# Side-chain changes in a minibinder against a pentapeptide repeat protein

The target was a pentapeptide repeat-containing protein from Aurantimonadaceae, or possibly one domain of it. The site lay in loops near its N-terminus, where aromatic and aliphatic residues alternate with polar ones.

Target sequence: MNFNVRPLAEARPPHEFDFEGAVLRTLDFTGINFTSANLKRTDARKTIFARVNFRNADLTGADLRGADLTGARNLTIEQLQSAVIDETTRLPDYIDRSKLTLAAAG

Starting binder, 72 residues: DDLIFVLKQMIEMGGIEDALQVIEKYVKSNGATKEVREKLEEIKEHIKGMNNISEEDKEKLLDFVEELLDAL

Predicted starting complex, target first:
């Protein structure tokens, strides 16, 4: 069977994954479709979310310090404000970093 | 284990291809170490014990993990 080409995350139906409270540290979710995923209170420090689709995902209380969100799609300021981020969090180009409150404010 | 928890959630929700991608990326990010080999064996055992997925999906998942183990 020829399995050399995987569909883009957006081409597959979302599964509304429930990871509330999970420890995701350093896992690599590049390109996964997290539409409507429950990521509340996850420990996602240094987690790779490159090119992940976050449409309607709930990031409330998620710890995203050091996480790689480069190329993430449908990520909003409101979602990021609900999470814990700092200057080490890598953000997609369309996010204006000046509109965010960072954890490093100490 | 949290990787196991994440994979089980993905598999139970029908995200078989998503789970395969996560396993593959885990190996690529952590390299060919004893810890990675042991984790892959553990993942296999959890998949074998799952009762809520088709035999076709179970075989697909197990075959993939075996391919990764062989490549280490």
């Amino acid at each position: 069977m020829n399995f050399n080409v995987r569909p883009l995350a957006e081409a597959r139906p979302p599964h509304e994954f429930d990871f509330e409270g999970a420890v995701l540290r350093t896992l690599d979710f590049t390109g996964i479709n997290f539409t409507s995923a429950n990521l509340k209170r996850t420990d996602a420090r240094k987690t790779i979310f490159a090119r992940v689709n976050f449409r309607n995902a709930d990031l409330t209380g998620a710890d995203l310090r050091g996480a790689d969100l480069t190329g993430a799609r449908n990520l909003t300021i409101e979602q990021l404000q609900s999470a814990v981020i700092d200057e080490t969090t890598r953000l997609p180009d369309y996010i204006d970093r000046s509109k965010l409150t960072l954890a490093a404010a100490g | 284990d949290d990787l196991i928890f994440v994979l089980k959630q993905m598999i139970e929700m029908g995200g078989i291809e998503d789970a395969l991608q996560v396993i593959e990326k885990y190996v690529k990010s952590n390299g060919a170490t004893k810890e990675v080999r042991e984790k892959l064996e553990e993942i296999k055992e959890h998949i074998k014990g799952m009762n809520n997925i088709s035999e076709e999906d179970k075989e697909k998942l197990l075959d993939f993990v075996e391919e990764l183990l062989d490549a280490l």

The binder initially met the target mainly through its first two helices. Each set of changes was made to the working design, the best so far, and compared with it. All structures and outcomes were computed, and none was checked by experiment.

## 1. Gln21Met

Gln21Met, in helix 2, strengthened the modelled interaction and was retained. Both side chains lay against target Ile32, but methionine probably suited that nonpolar surface better than an amide did. Binder Met10 also reached Ile32, and binder Glu24 met target Phe3.

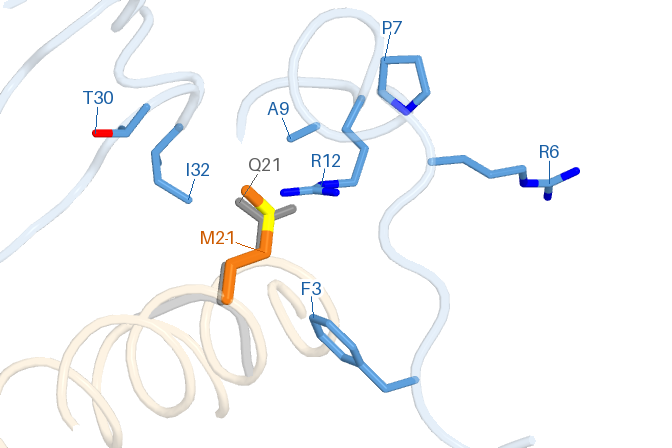
Gln21Met near target Ile32 and Phe3, with the old side chain gray, the new one orange and target residues blue. These views use one predicted model apiece and draw its polar contacts as dashes; the description keeps to bonds found in a majority of the models.

## 2. Leu3Trp and Met21Leu

With Leu3Trp and Met21Leu, the binder was predicted to bind far worse, and both were discarded. Tryptophan kept the helix 1 contact with target Leu27, whereas Leu21 lost its hold on target Ile32. Either the indole's bulk or leucine's shorter reach could have been responsible.

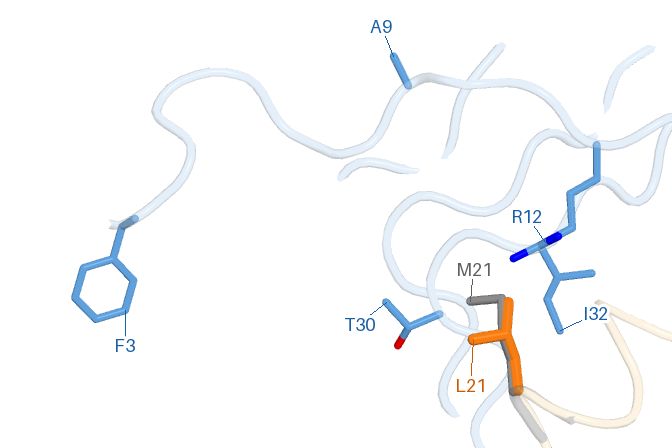
Met21Leu near target Thr30 and Ile32.

## 3. Phe5Arg and Met13Ala

Phe5Arg and Met13Ala, both in helix 1, improved predicted binding and entered the working design. Arg5 gave up phenylalanine's contact with target Ala22. Ala13 no longer packed against target His15, but kept its backbone hydrogen bond to that residue and its contact with target Phe17. These mostly reduced contacts did not explain the gain.

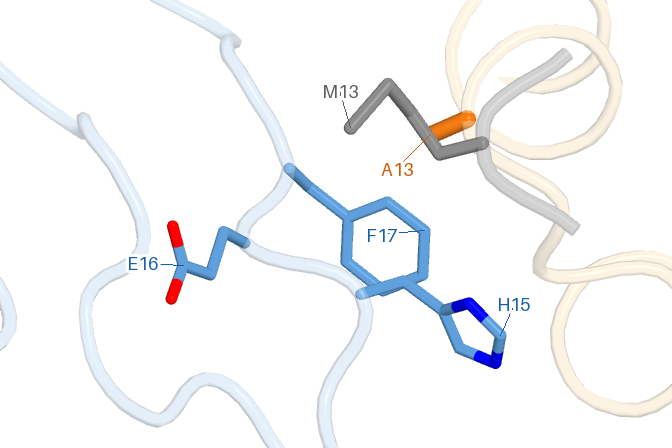
Met13Ala beside target His15, Glu16 and Phe17.

## 4. Val6Tyr

Val6Tyr made the modelled interaction much weaker and was rejected. Valine in helix 1 had nestled against target Phe19, Leu27 and Phe29; with tyrosine, the binder could not be placed reliably. A large ring with a polar tip presumably did not fit this hydrophobic patch.

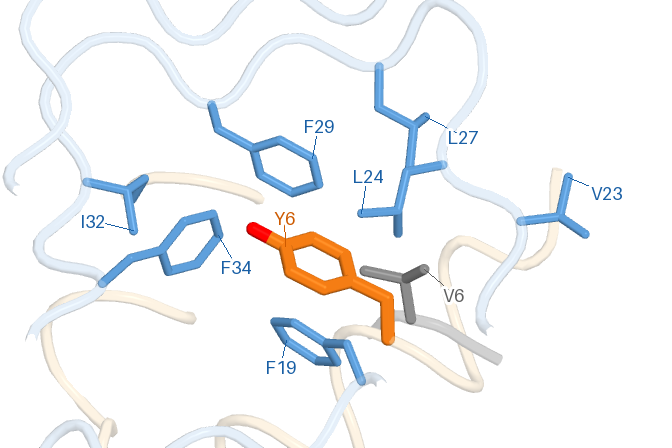
Val6Tyr among target Phe19, Leu27 and Phe29.

## 5. Lys25Arg

The Lys25Arg design was predicted to bind better and became the working design. Lysine in helix 2 had simply rested against target Asp28 and Thr30. Arginine added hydrogen bonds to both backbones and a salt bridge with Asp28, plausibly because its guanidinium group can donate in several directions. Binder Arg5 also engaged the backbone of target Glu20 and touched target Ala22.

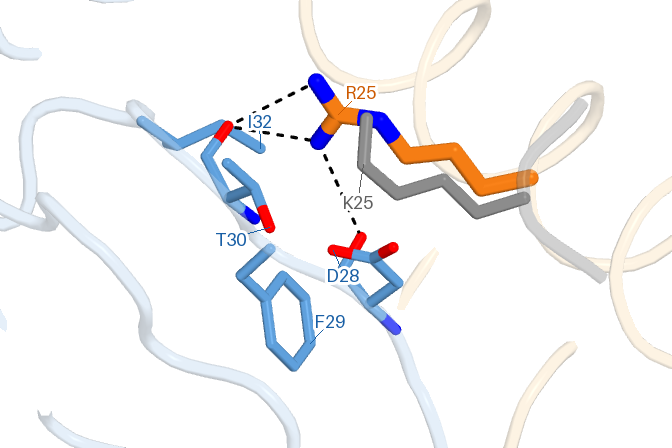
Lys25Arg beside target Asp28 and Thr30.

## 6. Ala13Met and Gly15Lys

Predicted binding fell sharply with Ala13Met and Gly15Lys, so neither was kept. Met13 contacted target Glu16 and Phe17 but lost the backbone hydrogen bond to target His15, while Lys15, in the following loop, settled against Phe17. Binder Met10 left target Phe19. Added bulk, or the loss of glycine's flexibility, may have disturbed the fit.

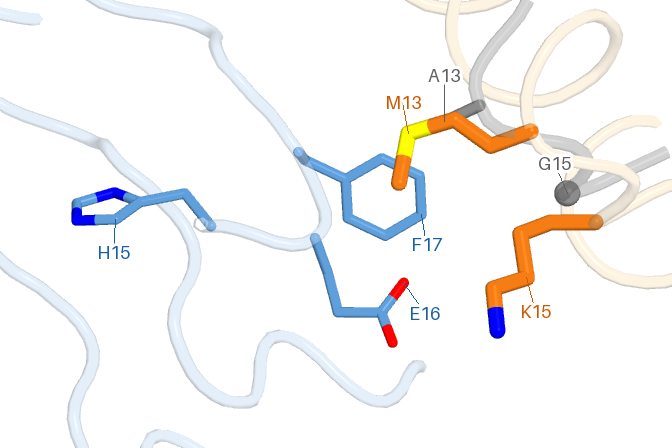
Ala13Met and Gly15Lys near target His15, Glu16 and Phe17.

## 7. Asp1Asn and Gln9Val

Asp1Asn and Gln9Val gave a stronger modelled interaction and were carried forward together. At the binder's N-terminus, aspartate had only grazed the target; asparagine lay against target Val23 and Leu27 and hydrogen-bonded to the backbone of target Arg25. Val9, in helix 1, added target Phe17 to glutamine's contacts with Asp18 and Phe19. The neutral amide, the nonpolar valine or both may have helped.

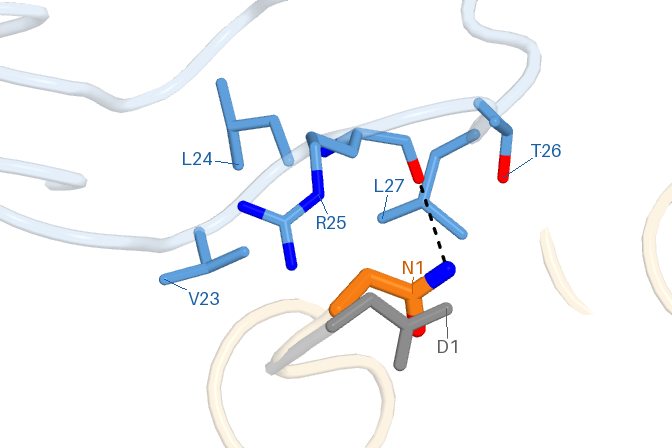
Asp1Asn beside target Val23, Arg25 and Leu27.

## 8. Ala13Leu and Val22Tyr

The design carrying Ala13Leu and Val22Tyr was predicted to bind much worse and was dropped. Ala13 had sat against target His15 and Phe17, and Val22, in helix 2, against target Phe29. Enlarging both left no dependable binding arrangement, suggesting crowding at one or both positions.

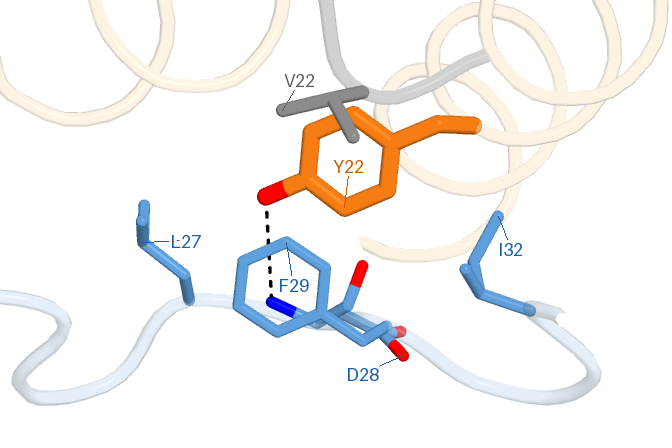
Val22Tyr near target Leu27, Phe29 and Ile32.

## 9. Ala13Gln and Arg25Tyr

Ala13Gln with Arg25Tyr greatly weakened the modelled interaction, and the pair was set aside. Gln13 added hydrogen bonds to the backbones of target Glu16 and Asp18. Tyr25 still bonded to the backbone of target Thr30 but lost the salt bridge and hydrogen bond to target Asp28. The binder shifted, and the new bonds apparently did not compensate.

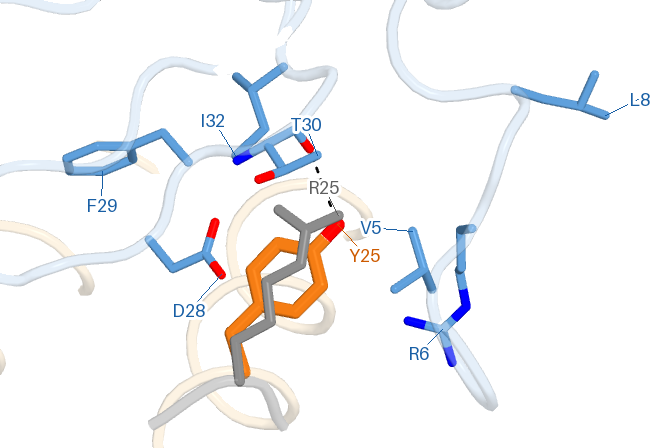
Arg25Tyr beside target Asp28 and Thr30.

## 10. Met10Tyr and Glu24Ile

Met10Tyr and Glu24Ile led to far worse predicted binding and were not adopted. Methionine in helix 1 had spanned target Phe17, Phe19, Phe29 and Ile32, whereas tyrosine met Phe19 and Leu27. Ile24 lost glutamate's marginal contact with target Met1 and Phe3. The binder moved and its N-terminal contacts loosened, perhaps because a rigid ring could not follow the surface as methionine had.

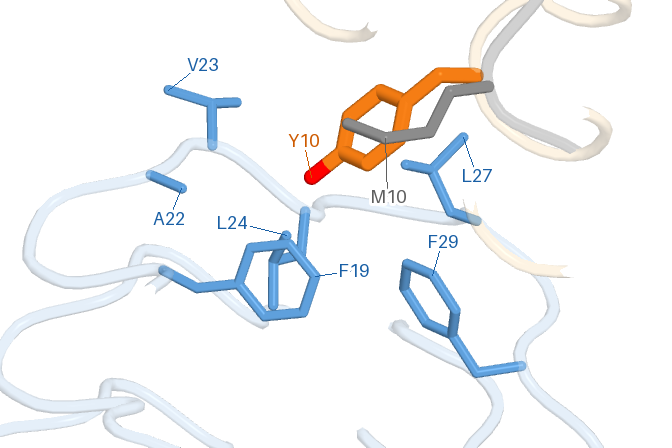
Met10Tyr near target Phe19, Leu27 and Phe29, with the old binder laid onto the new pose.

## 11. Arg25Gly and Leu72Ala

The modelled interaction became weaker with Arg25Gly and Leu72Ala, which were rejected. Glycine only brushed target Asp28, forfeiting arginine's salt bridge and hydrogen bonds, and it also tends to destabilise helices. Binder position 72 had no lasting target contact in either form, making position 25 the likelier cause.

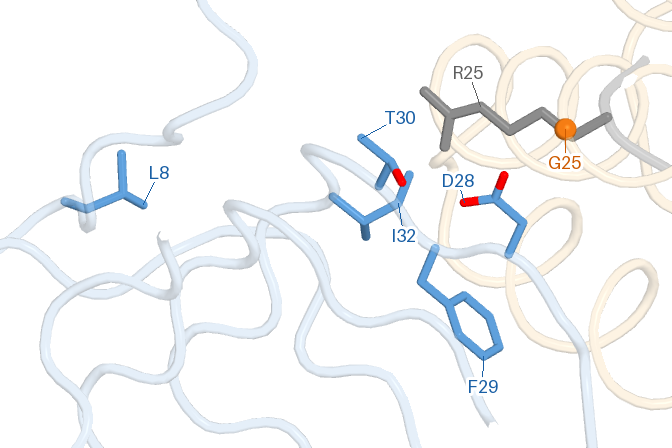
Arg25Gly near target Asp28 and Thr30.

## 12. Lys28Arg

Lys28Arg left predicted binding essentially unchanged and was not retained. Neither side chain at this helix 2 position engaged the target consistently. A salt bridge appeared between binder Asp18 and target Arg12, without evident benefit.

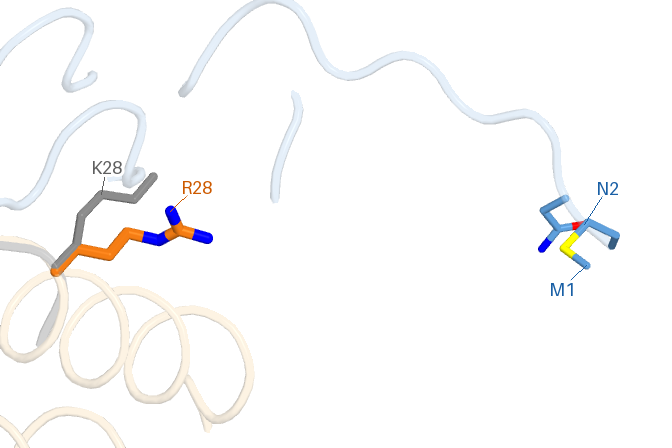
Lys28Arg with target Met1 and Asn2.

## 13. Val9Gly and Ala13Glu

Combining Val9Gly and Ala13Glu worsened predicted binding, and the working design stood. Glycine only skimmed target Phe17 and Phe19, which valine had covered. Glu13 kept the backbone hydrogen bond to target His15 but no longer packed against it. Lost nonpolar contact, or an added acid near target Glu16 and Asp18, could account for the decline.

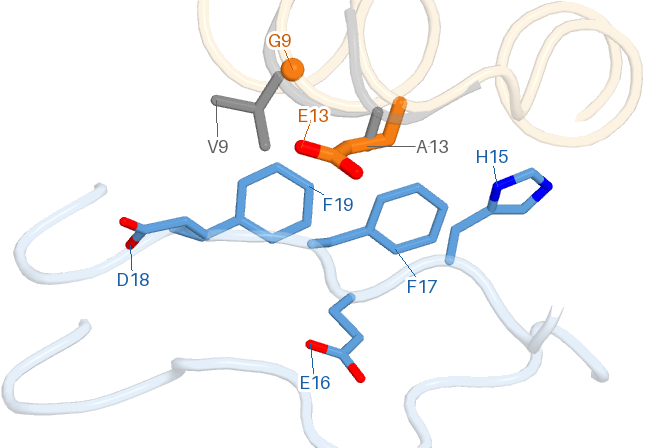
Val9Gly and Ala13Glu along target His15, Phe17, Asp18 and Phe19.

## 14. Met10Val

Met10Val weakened the modelled interaction and was discarded. Valine still touched target Phe17 and Phe19 but fell short of Phe29 and Ile32. Hydrophobicity alone therefore seemed insufficient here, with methionine's length and flexibility probably letting it bridge the patch.

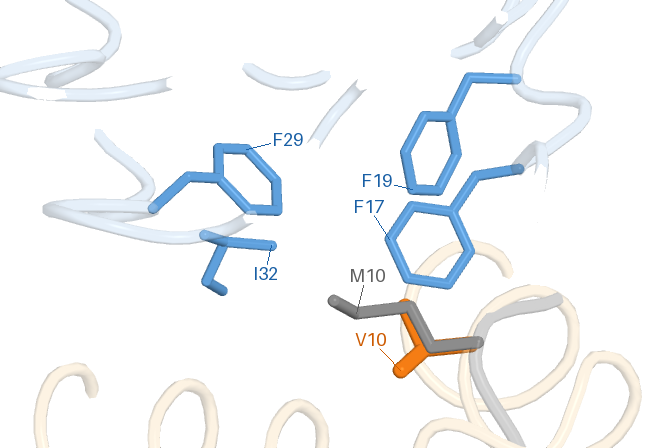
Met10Val among target Phe17, Phe19, Phe29 and Ile32.

## 15. Val6Leu and Glu24Met

With Val6Leu and Glu24Met, the binder was predicted to bind worse, and neither change was kept. Leu6 retained target Phe19 but exchanged Leu27 and Phe29 for Leu24, while Met24 made no persistent contact. Binder Met10 also lost target Phe29 and Ile32. As with tyrosine, a larger residue at position 6 may have disrupted the neighbouring packing.

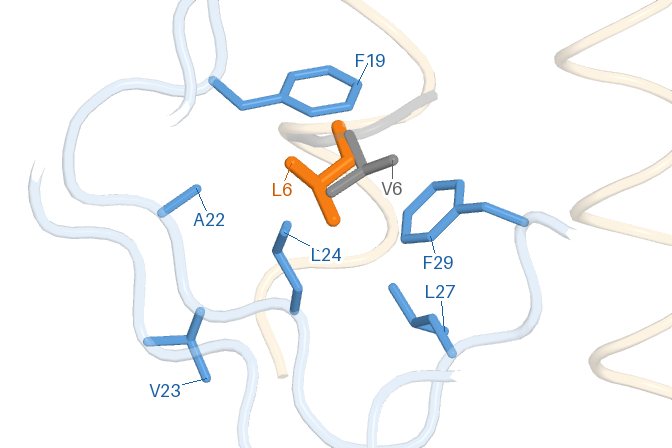
Val6Leu among target Phe19, Leu24, Leu27 and Phe29.

## 16. Arg25Glu and Leu68Ile

Arg25Glu and Leu68Ile produced a weaker modelled interaction and were dropped. Glutamate lost arginine's hydrogen bonds and placed a negative charge beside target Asp28, probably turning attraction into repulsion. Binder position 68, in helix 4, made no regular target contact before or after.

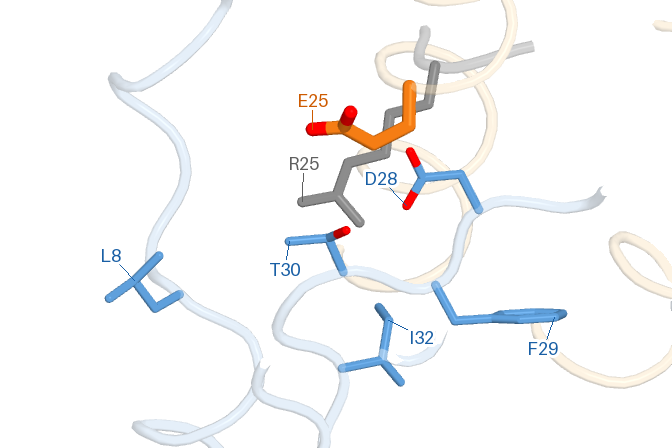
Arg25Glu beside target Asp28 and Thr30.

## 17. Phe64Met

Phe64Met made little difference to predicted binding, so phenylalanine stayed. The helix 4 contact with target Phe3 disappeared, suggesting that this aromatic pairing contributed little.

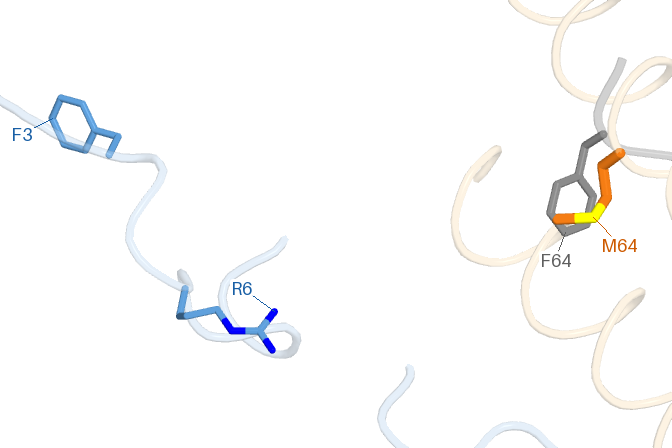
Phe64Met near target Phe3 and Arg6.

## 18. Glu67Arg

The modelled interaction was about as strong with Glu67Arg, which was not adopted. Neither residue at this helix 4 position held on to the target, which probably explained the indifference to charge reversal.

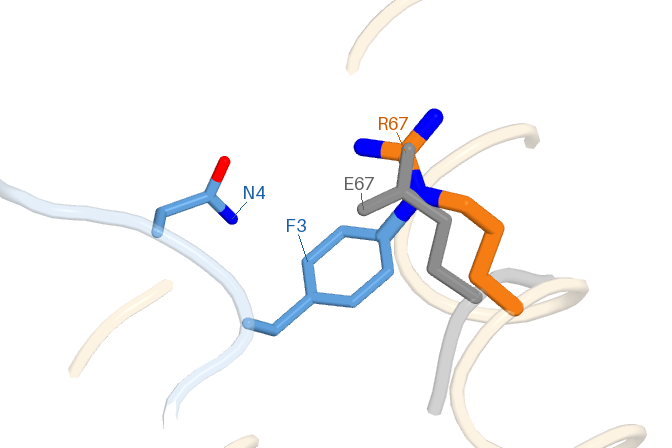
Glu67Arg with target Phe3 and Asn4.

## 19. Asn1Ser and Glu66Gln

Asn1Ser and Glu66Gln left predicted binding much the same and were not carried forward. Ser1 kept target Leu27 but lost Val23 and the hydrogen bond to the Arg25 backbone, so those contacts appeared dispensable. Binder position 66, in helix 4, stayed clear of the target.

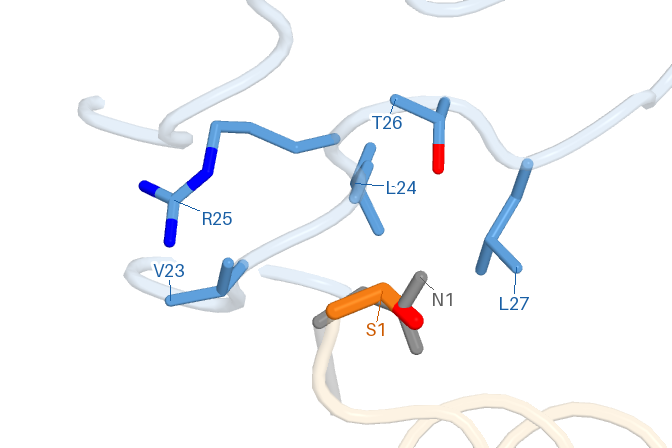
Asn1Ser beside target Val23, Arg25 and Leu27.

## The resulting design and the target's preferences

The best design overall was design 7, which combined Asp1Asn, Phe5Arg, Gln9Val, Met13Ala, Gln21Met and Lys25Arg. It was predicted to bind far better than the starting binder, with a confidently modelled interface.

Final sequence: NDLIRVLKVMIEAGGIEDALMVIERYVKSNGATKEVREKLEEIKEHIKGMNNISEEDKEKLLDFVEELLDAL

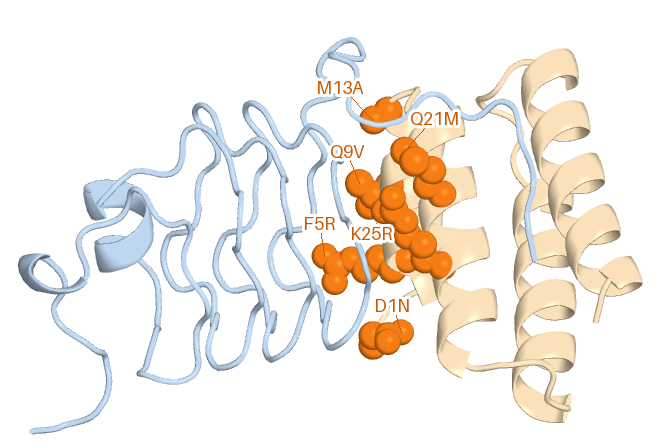
The final complex, with the target pale blue, the binder pale orange and side chains that differ from the start as orange spheres.

The predictions favored a closely fitted nonpolar face against target Phe17, Phe19, Leu27, Phe29 and Ile32. On the binder, this meant compact valine at position 6 and long, flexible methionine at 10, flanked by valines at 9 and 22. Alanine suited position 13, close to target His15, although every alternative there was compared alongside another change. Methionine was preferred to glutamine at 21, even though it had no steady target contact in the final model.

Among polar contacts, the clearest preference was for arginine at binder position 25, pairing with target Asp28 and bonding to the nearby backbone. Binder Asp2 and Arg5 bonded to the backbones of target Val23 and Glu20, respectively, while position 1 accepted either asparagine or serine. The substitutions tried at binder positions 28, 64, 66 and 67 mattered little.

The predictions argued against tyrosine at binder position 6 and against shortening Met10 to valine. Less directly, because the changes came in pairs, they also disfavored larger residues at 13 and 22, tyrosine at 10, glycine at 9, and any replacement at 25 that gave up the positive charge facing target Asp28.